# Mutations in a nanobody designed against a phage head vertex assembly chaperone

The target is a head vertex assembly chaperone, or possibly one domain of it, from an unclassified tailed phage (Caudoviricetes). The site combines helical residues with loops, including the largely hydrophobic C-terminal tail.

Target sequence: MNLETFEETIHDQLTRLGGEVVSTVKPETRGYTVKLSVDSDMYDVTKFYTESDVATYSPQLVRAQVTNLYKALCQKVLDRNVGEGVLCLM

The binder is a 118-residue nanobody (VHH), numbered sequentially along its chain.

Starting sequence: QVQLQESGGGLVQAGGSLRLSCAASGTISSILVSGWYRQAPGKEREFVATINSRGRTAYADSVKGRFTISRDNAKNTVYLQMNSLKPEDTAVYYCAVRVSSKNLDAYWGQGTQVTVSS

Modelled complex:
């Protein structure tokens, strides 16, 4: 997919998952770093995508990867701050 | 283990209101966040609203200003007040909770049908 569709796919998936999670897509030398974060970047997770990954991956695959990153982020919040800012359900 | 039972769904005309209830039983002291998701036919399940153990809430943009999540700790019940209902709100509504556990287990109710006719 092109970069615009890739970014829209990530944003749309996070909107469906809830929890006020913010995404950024940062260009790097050989691809893109996707970061999911909450609480003004107090907690984050990242995944690197090569230019080939973005070009060849289906939206369905990217949505599944974003869901896994979201779960990892929620676990990180729960491990560090049980019962406070947790809004993740999925 | 947590068991969830939704109620309050039904058929309502556009512009109407419904109040959904989700009664929780079992190990309820471990519940960190509760909420509502919905699934329309042929669509993926989507976020509606959450409330955590400290009362912090979040809403999907499509329902802000119309839906209100609340809870009654004495009854171990979470509510979704749905006002100004639209045909696009038609879905099965699921209550969900996430518990403090090694695997961050999520528990889901069986769902309650909400149908909004024009």
């Amino acid at each position: 997919m092109n970069l615009e569709t890739f970014e829209e796919t990530i944003h749309d998936q996070l909107t469906r998952l809830g929890g006020e999670v913010v995404s950024t897509v940062k260009p790097e030398t050989r691809g893109y770093t996707v970061k999911l974060s909450v609480d003004s970047d107090m907690y984050d997770v990242t995944k690197f995508y090569t230019e080939s990954d973005v070009a060849t991956y289906s939206p369905q695959l990217v949505r599944a990867q974003v869901t896994n990153l979201y779960k990892a982020l929620c676990q990180k919040v729960l491990d560090r701050n049980v019962g406070e800012g947790v809004l993740c359900l999925m | 283990q947590v068991q969830l039972q939704e109620s309050g769904g039904g058929l309502v005309q556009a512009g109407g209101s419904l109040r959904l209830s989700c009664a929780a039983s079992g190990t309820i002291s471990s519940i960190l966040v509760s909420g509502w998701y919905r699934q329309a036919p042929g669509k993926e399940r989507e976020f509606v609203a959450t409330i955590n153990s400290r009362g912090r809430t979040a809403y999907a943009d499509s329902v802000k200003g119309r839906f209100t999540i609340s809870r009654d700790n004495a009854k171990n019940t979470v509510y979704l007040q749905m006002n100004s209902l639209k045909p696009e709100d038609t879905a099965v509504y699921y209550c969900a909770v996430r518990v403090s556990s090694k695997n961050l287990d999520a528990y889901w109710g069986q769902g309650t049908q909400v149908t909004v006719s024009s």

All structures and all effects on binding come from computational prediction, and none is measured. Each variant is built from and compared with the current lead, initially the starting design. Mutated residues always belong to the binder.

## CDR2 and CDR3 contacts

Consider Ala58→Ser, at a CDR2 position resting against target Glu20. Predicted binding improves greatly, and this variant becomes the current lead. Ser58 keeps that contact, hydrogen-bonds to Glu20 and also touches target Leu87, while binder Leu32 and Leu104 lose contact with target Val82 and Leu78, respectively. The gain probably comes from the hydroxyl, which gives the carboxylate a partner while adding little bulk.

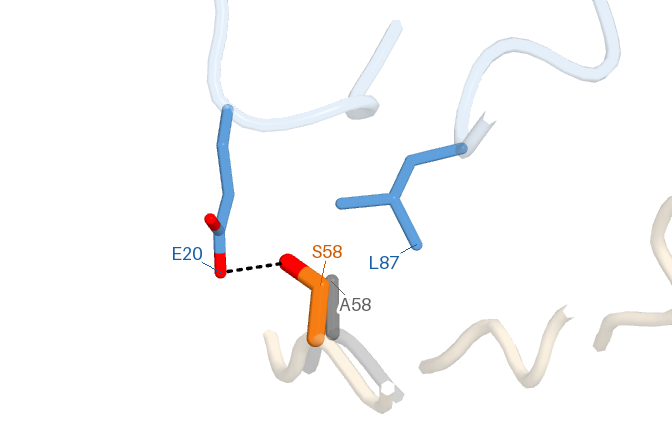
Ala58→Ser beside target Glu20 and Leu87, with the old side chain gray, the new one orange and target residues blue. The close-ups each come from a single predicted structure, whose polar contacts are dashed; the text counts only contacts that most of the models share.

Ser100→Lys alters a CDR3 residue with no consistent target contact. The binder with this mutation is predicted to underperform the current lead and is set aside. Lysine finds no lasting partner either, and binder Leu104 gains contacts with target Gln75 and Leu78, so the contacts do not explain the decline.

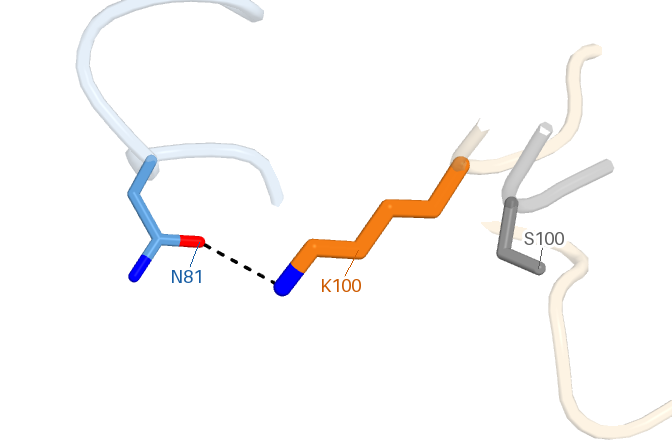
Ser100→Lys with target Asn81.

Asn52→Tyr replaces a CDR2 residue lying against target Gly85 and Leu87. Here the prediction is much weaker binding, and the lead is retained. No reliable binding arrangement emerges. A compact amide can sit close to the target backbone, where an aromatic ring probably lacks room.

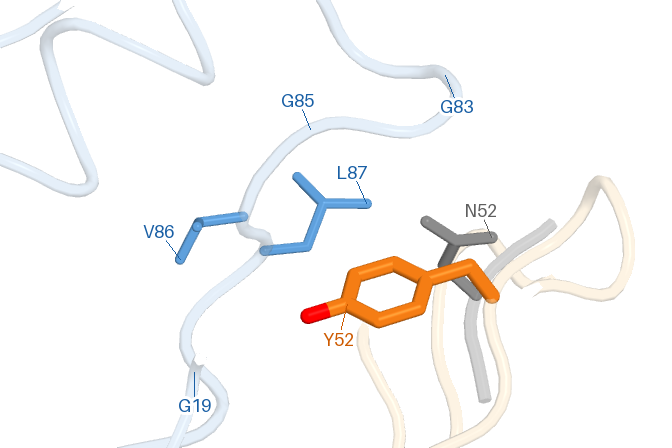
Asn52→Tyr with target Gly19, Gly83, Gly85, Val86 and Leu87.

Arg98 in CDR3 lies along target Leu78 and Leu89 and hydrogen-bonds to the Leu89 backbone. If Arg98→Ser is applied, predicted binding falls sharply, so arginine stays. The variant cannot be placed on the target with confidence. Serine is probably too short to replace either the aliphatic stem that covers the leucines or the polar tip that reaches the backbone.

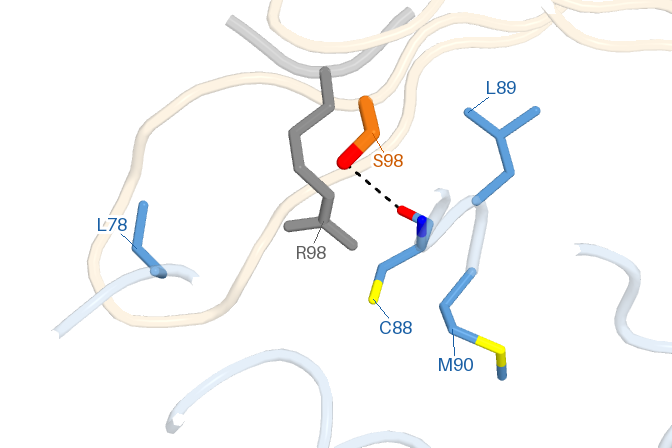
Arg98→Ser with target Leu78, Cys88, Leu89 and Met90.

## The surface around target Leu78 and Leu89

Consider Leu32→Ser, Val33→Ala and Gly35→Glu together in CDR1. Val33 nestles against target Val86, Leu87 and Leu89, while Leu32 grazes Leu78 and Gly35 grazes Leu89. Predicted binding worsens greatly, and the variant is discarded. Its position on the target is uncertain. Lost hydrophobic surface and a charge beside Leu89 are both plausible causes, but the mutations cannot be separated.

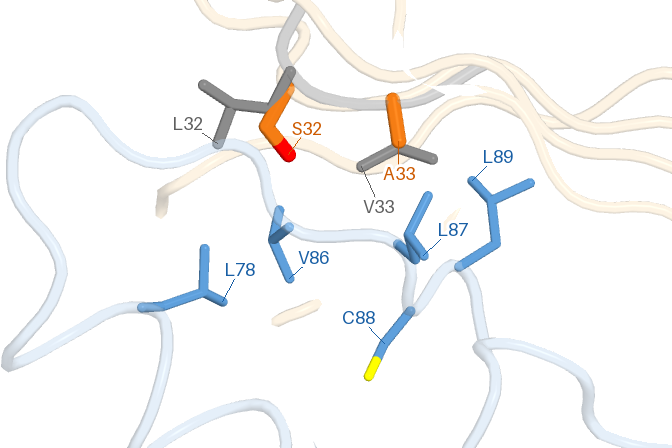
Val33→Ala and Leu32→Ser, laid onto the earlier design's pose, with target Leu78, Val86, Leu87, Cys88 and Leu89.

Lys102→His changes a CDR3 residue that does not regularly meet the target. This binder roughly matches the current lead in predicted binding and is not adopted. Histidine is similarly unengaged, which probably explains the tolerance. Elsewhere, binder Arg54 stops resting against target Gly83.

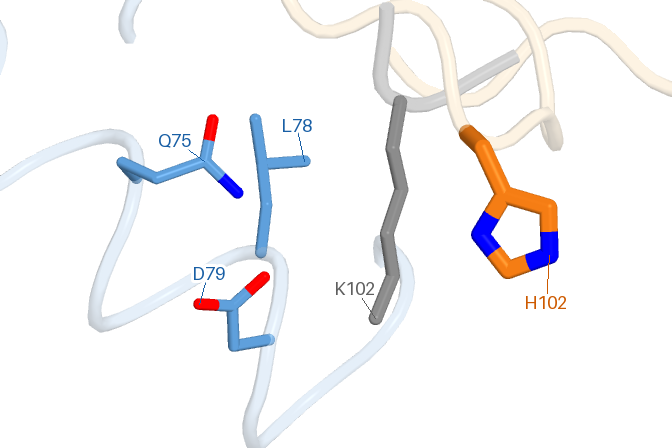
Lys102→His with target Gln75, Leu78 and Asp79.

Another variant combines Leu32→Phe, Val33→Lys and Thr50→Glu. Leu32 lightly touches target Leu78, Val33 covers Val86, Leu87 and Leu89, and Thr50 in CDR2 meets Leu89. The modelled result is far poorer binding, and the lead is unchanged. No dependable complex is obtained. Placing charges against the nonpolar tail is probably costly, although the larger ring at position 32 may contribute.

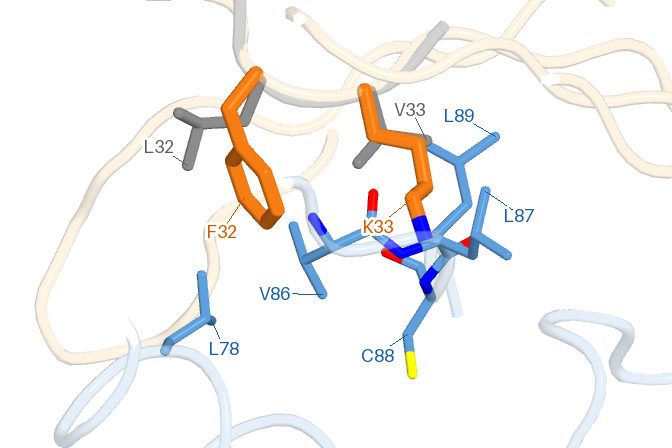
Val33→Lys and Leu32→Phe, laid onto the earlier design's pose, with target Leu78, Val86, Leu87, Cys88 and Leu89.

In CDR2, Arg54 contacts target Gly83 and hydrogen-bonds to its backbone, and Thr57 brushes Glu20. Val97 in CDR3 brushes target Leu89. If Arg54→Thr, Thr57→Ile and Val97→Leu are applied together, predicted binding rises, and all three are carried forward. Thr54 rests against target Glu84, Ile57 and Leu97 remain marginal contacts, and binder Leu104 regains target Leu78. A subtly better fit is possible, but no single mutation can be credited.

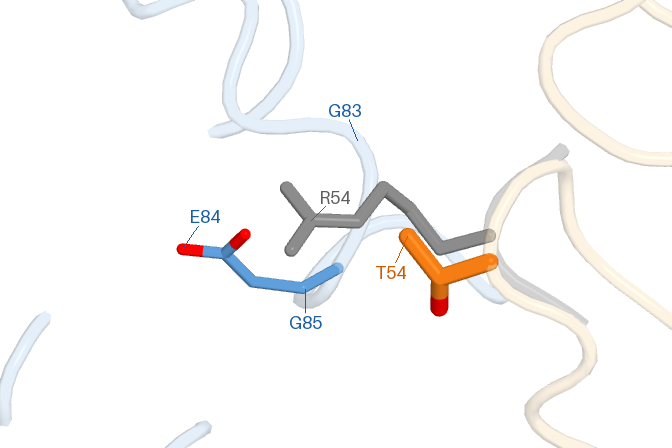
Arg54→Thr with target Gly83, Glu84 and Gly85.

Consider Ser34→Ala, at a CDR1 position that only skims target Leu89. Predicted binding improves, and the variant becomes the current lead. Ala34 makes the same light contact, while binder Thr50 loses its close contact with Leu89 and Arg98 loses its hydrogen bond to that residue's backbone. These changes do not explain the gain, though alanine may suit the local nanobody fold better.

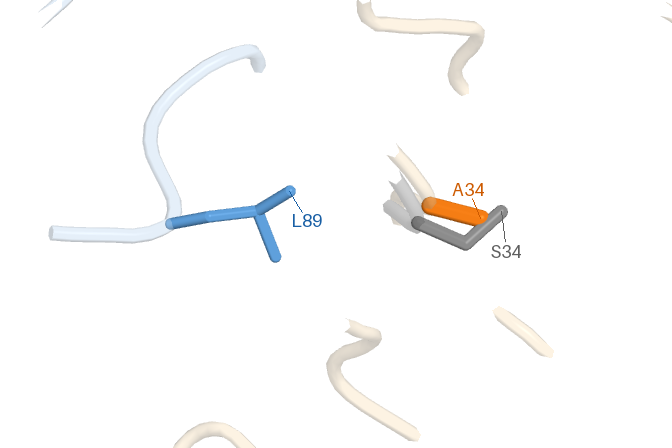
Ser34→Ala with target Leu89.

## Contacts along the target tail

Thr54→Glu, Ser58→Gly and Ala96→Asn are introduced together. Thr54 touches target Glu84, Ser58 hydrogen-bonds to Glu20, and Ala96 in CDR3 sits against Leu89. This binder is predicted to fall far short of the current lead and is dropped. Its placement is unresolved. Repulsion from Glu84, loss of the serine hydroxyl and a polar amide against Leu89 could each be responsible.

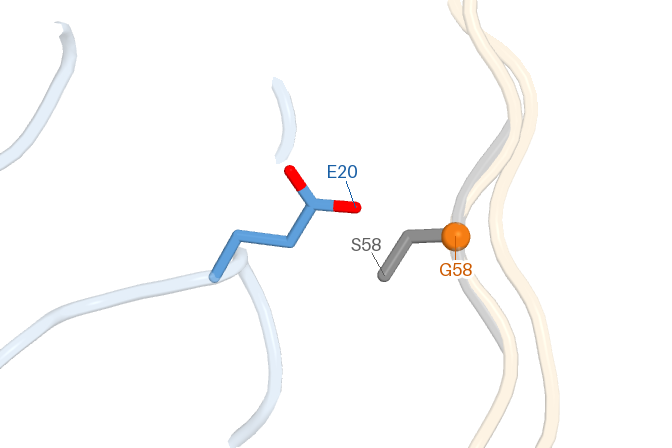
Ser58→Gly, laid onto the earlier design's pose, with target Glu20.

Thr54→Lys alone changes the residue beside target Glu84. Here predicted binding is about the same, and threonine is kept. Lys54 touches Glu84 without forming a salt bridge, and binder Ser53 loses a hydrogen bond to the target Gly83 backbone. Opposite charges evidently do not guarantee a benefit, perhaps because this spot is exposed to water.

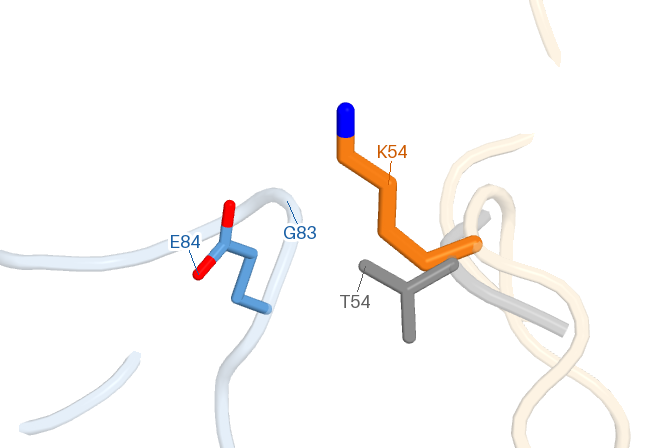
Thr54→Lys with target Gly83 and Glu84.

In the current lead, Leu32 in CDR1 contacts target Val82. If Leu32→Ile is applied, predicted binding stays essentially flat, and the lead stands. Ile32 meets target Gly83 and Val86 instead. The two isomers probably offer comparable hydrophobic contact with this loop.

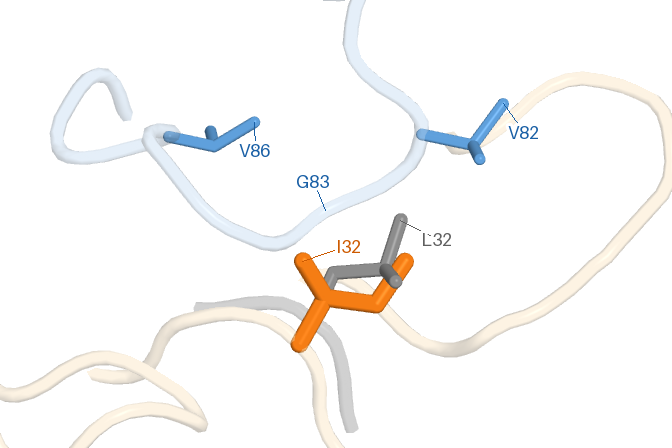
Leu32→Ile with target Val82, Gly83 and Val86.

Consider Arg56→Gln, which replaces a CDR2 residue that forms salt bridges with target Glu20 and Asp39 and leans on Leu87. Predicted binding changes little, and arginine is retained. Gln56 only grazes target Gly85 and Leu87. Binder Asn52 gains a hydrogen bond to the Gly85 backbone, while Ser53 loses its bond to Gly83. The salt bridges may contribute little once the cost of shedding water is paid, or the new bond may compensate.

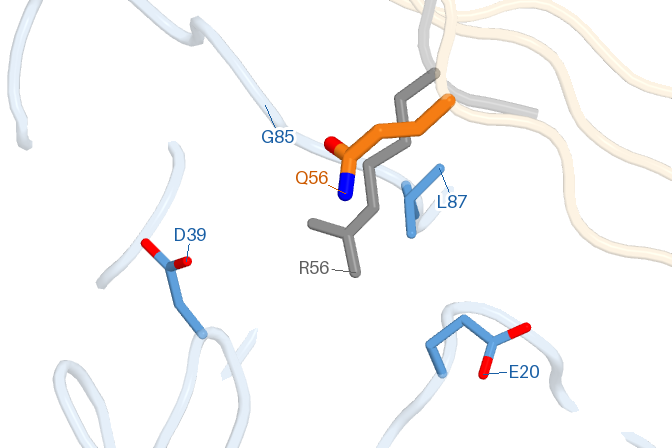
Arg56→Gln with target Glu20, Asp39, Gly85 and Leu87.

Gly35→Ser adds a small side chain where CDR1 lightly touches target Leu89. The binder with this mutation is predicted to bind far less well than the current lead and is not kept. No convincing docked structure results. Glycine may leave space that Leu89 needs, so even serine could crowd it.

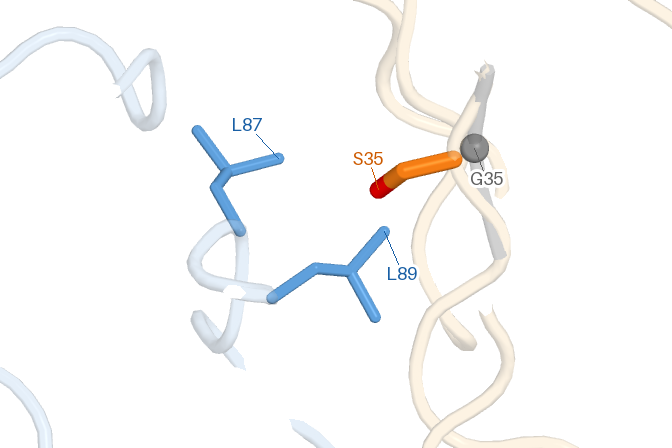
Gly35→Ser, laid onto the earlier design's pose, with target Leu87 and Leu89.

Thr54→Val swaps a hydroxyl for a methyl group next to target Glu84. The prediction is similar binding, so the lead remains in place. Val54 preserves the Glu84 contact. Since threonine, lysine and valine fare alike, this contact appears to need no particular chemistry.

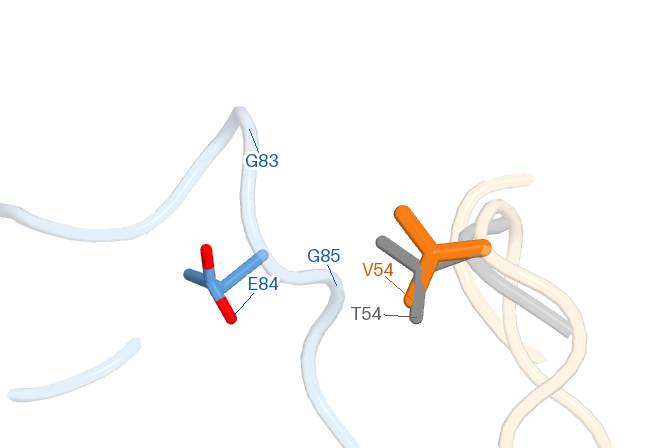
Thr54→Val with target Gly83, Glu84 and Gly85.

## CDR3 and the surfaces facing target Glu20 and Leu89

Ser101 in CDR3 has no persistent contact with the target. If Ser101→Gly is applied, predicted binding goes up, and the variant becomes the current lead. Gly101 is equally uninvolved, so contacts do not account for the gain. Glycine's wider range of backbone angles may let the loop settle more easily.

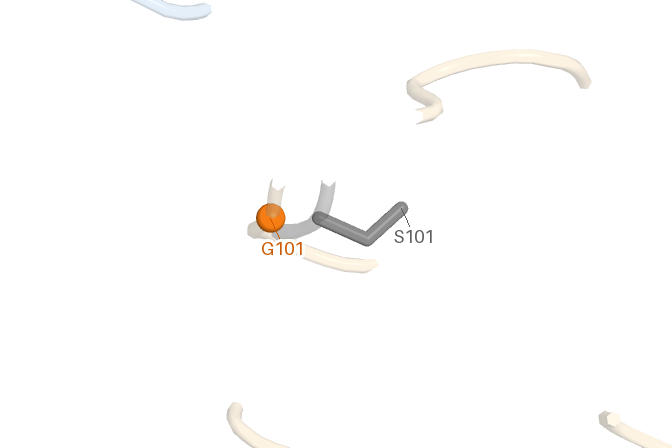
Ser101→Gly, with no target residue close enough to be drawn.

Consider Thr50→Asp, Ser58→Gly and Arg98→Tyr together. Thr50 skims target Leu87 and Leu89, Ser58 hydrogen-bonds to Glu20, and Arg98 covers Leu78 and Leu89 while bonding to the Cys88 backbone. Predicted binding worsens greatly, and the variant is discarded. The nanobody moves to a different pose, in which Asp50 hydrogen-bonds to the target's Ser58 and Gln60, and Gly58 brushes Gln60. Tyr98 lies against target Leu61, Ala64 and Gln65 and hydrogen-bonds to Asn68. These contacts apparently cannot replace the original ones, though the share of each mutation is unknown.

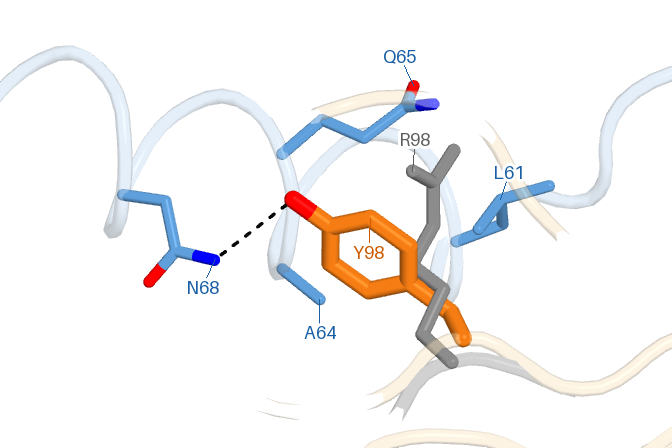
Arg98→Tyr, with the old binder laid onto the new pose, beside target Leu61, Ala64, Gln65 and Asn68.

Ser58→Tyr replaces the residue hydrogen-bonded to target Glu20. This binder is predicted to underperform the current lead by a wide margin, and serine stays. Tyr58 rests against target Gly19 and Glu20 without the hydrogen bond, and binder Leu32 loses contact with target Gly83. Tyrosine also has a hydroxyl, but its ring probably carries that group too far out.

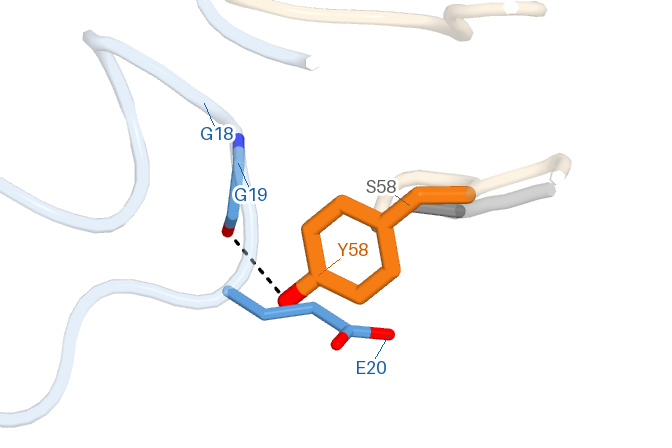
Ser58→Tyr with target Gly18, Gly19 and Glu20.

Gly35→Tyr puts an aromatic ring where glycine just reaches target Leu89. The computed outcome is much weaker binding, and the lead is retained. No trustworthy pose is found. Both serine and tyrosine are poorly tolerated here, which suggests that there is no room for a side chain or that the nanobody backbone needs glycine.

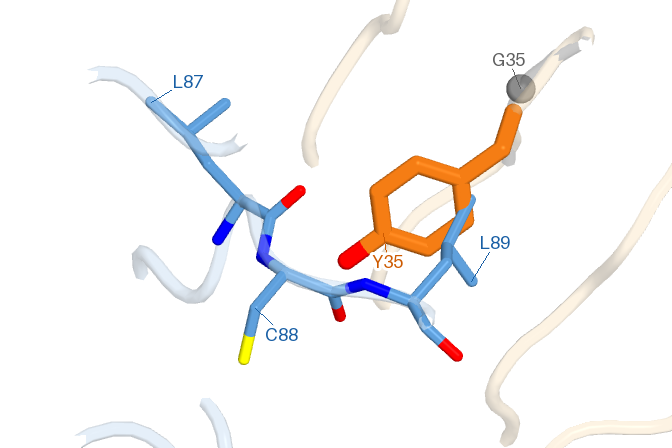
Gly35→Tyr, laid onto the earlier design's pose, with target Leu87, Cys88 and Leu89.

## The interface as a whole

The best design carries Ser34→Ala, Arg54→Thr, Thr57→Ile, Ala58→Ser, Val97→Leu and Ser101→Gly. It is predicted to bind far better than the starting design, with a confidently modelled interface.

Final sequence: QVQLQESGGGLVQAGGSLRLSCAASGTISSILVAGWYRQAPGKEREFVATINSTGRISYADSVKGRFTISRDNAKNTVYLQMNSLKPEDTAVYYCALRVSGKNLDAYWGQGTQVTVSS

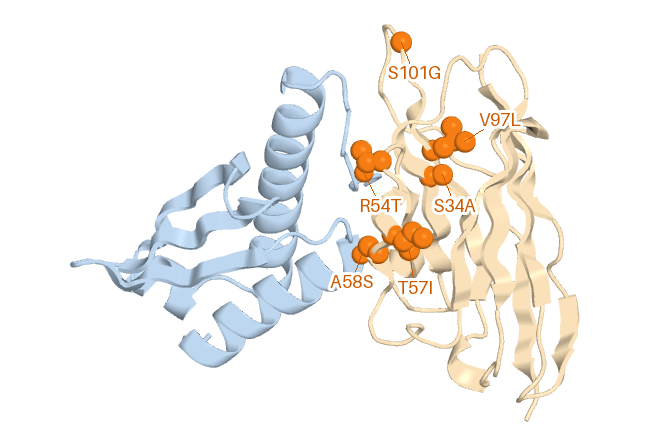
The whole final complex, with the target pale blue, the binder pale orange and side chains that differ from the start shown as orange spheres.

The predictions favor a close, largely nonpolar fit around the target tail from Val86 to Met90. Binder Val33 and Ala96 provide compact hydrophobic contacts, although both are varied only in combination. Position 35 favors glycine, and position 98 favors arginine, which covers target Leu78 and Leu89 and reaches the tail backbone. In the unmutated framework, Tyr37 and Trp108 contact target Met90, Tyr37 and Phe47 hydrogen-bond to the target backbone at Leu17 and Arg16, and Glu44 pairs with Arg16.

In CDR2, the predictions favor small polar residues: Ser58 to hydrogen-bond with target Glu20, and Asn52 to bond with the Gly85 and Val86 backbone. Ala34 and Gly101 are each preferred to serine, for reasons the contacts do not reveal. Position 32 accepts leucine or isoleucine, position 54 threonine, lysine or valine, position 56 arginine or glutamine, and position 102 lysine or histidine.

The predictions disfavor adding a side chain at position 35, tyrosine at 52 or 58, shortening Arg98 to serine, and lysine at 100. With less certainty, because the evidence comes from combined mutations, they also disfavor charged or strongly polar substitutions facing target Leu87 and Leu89.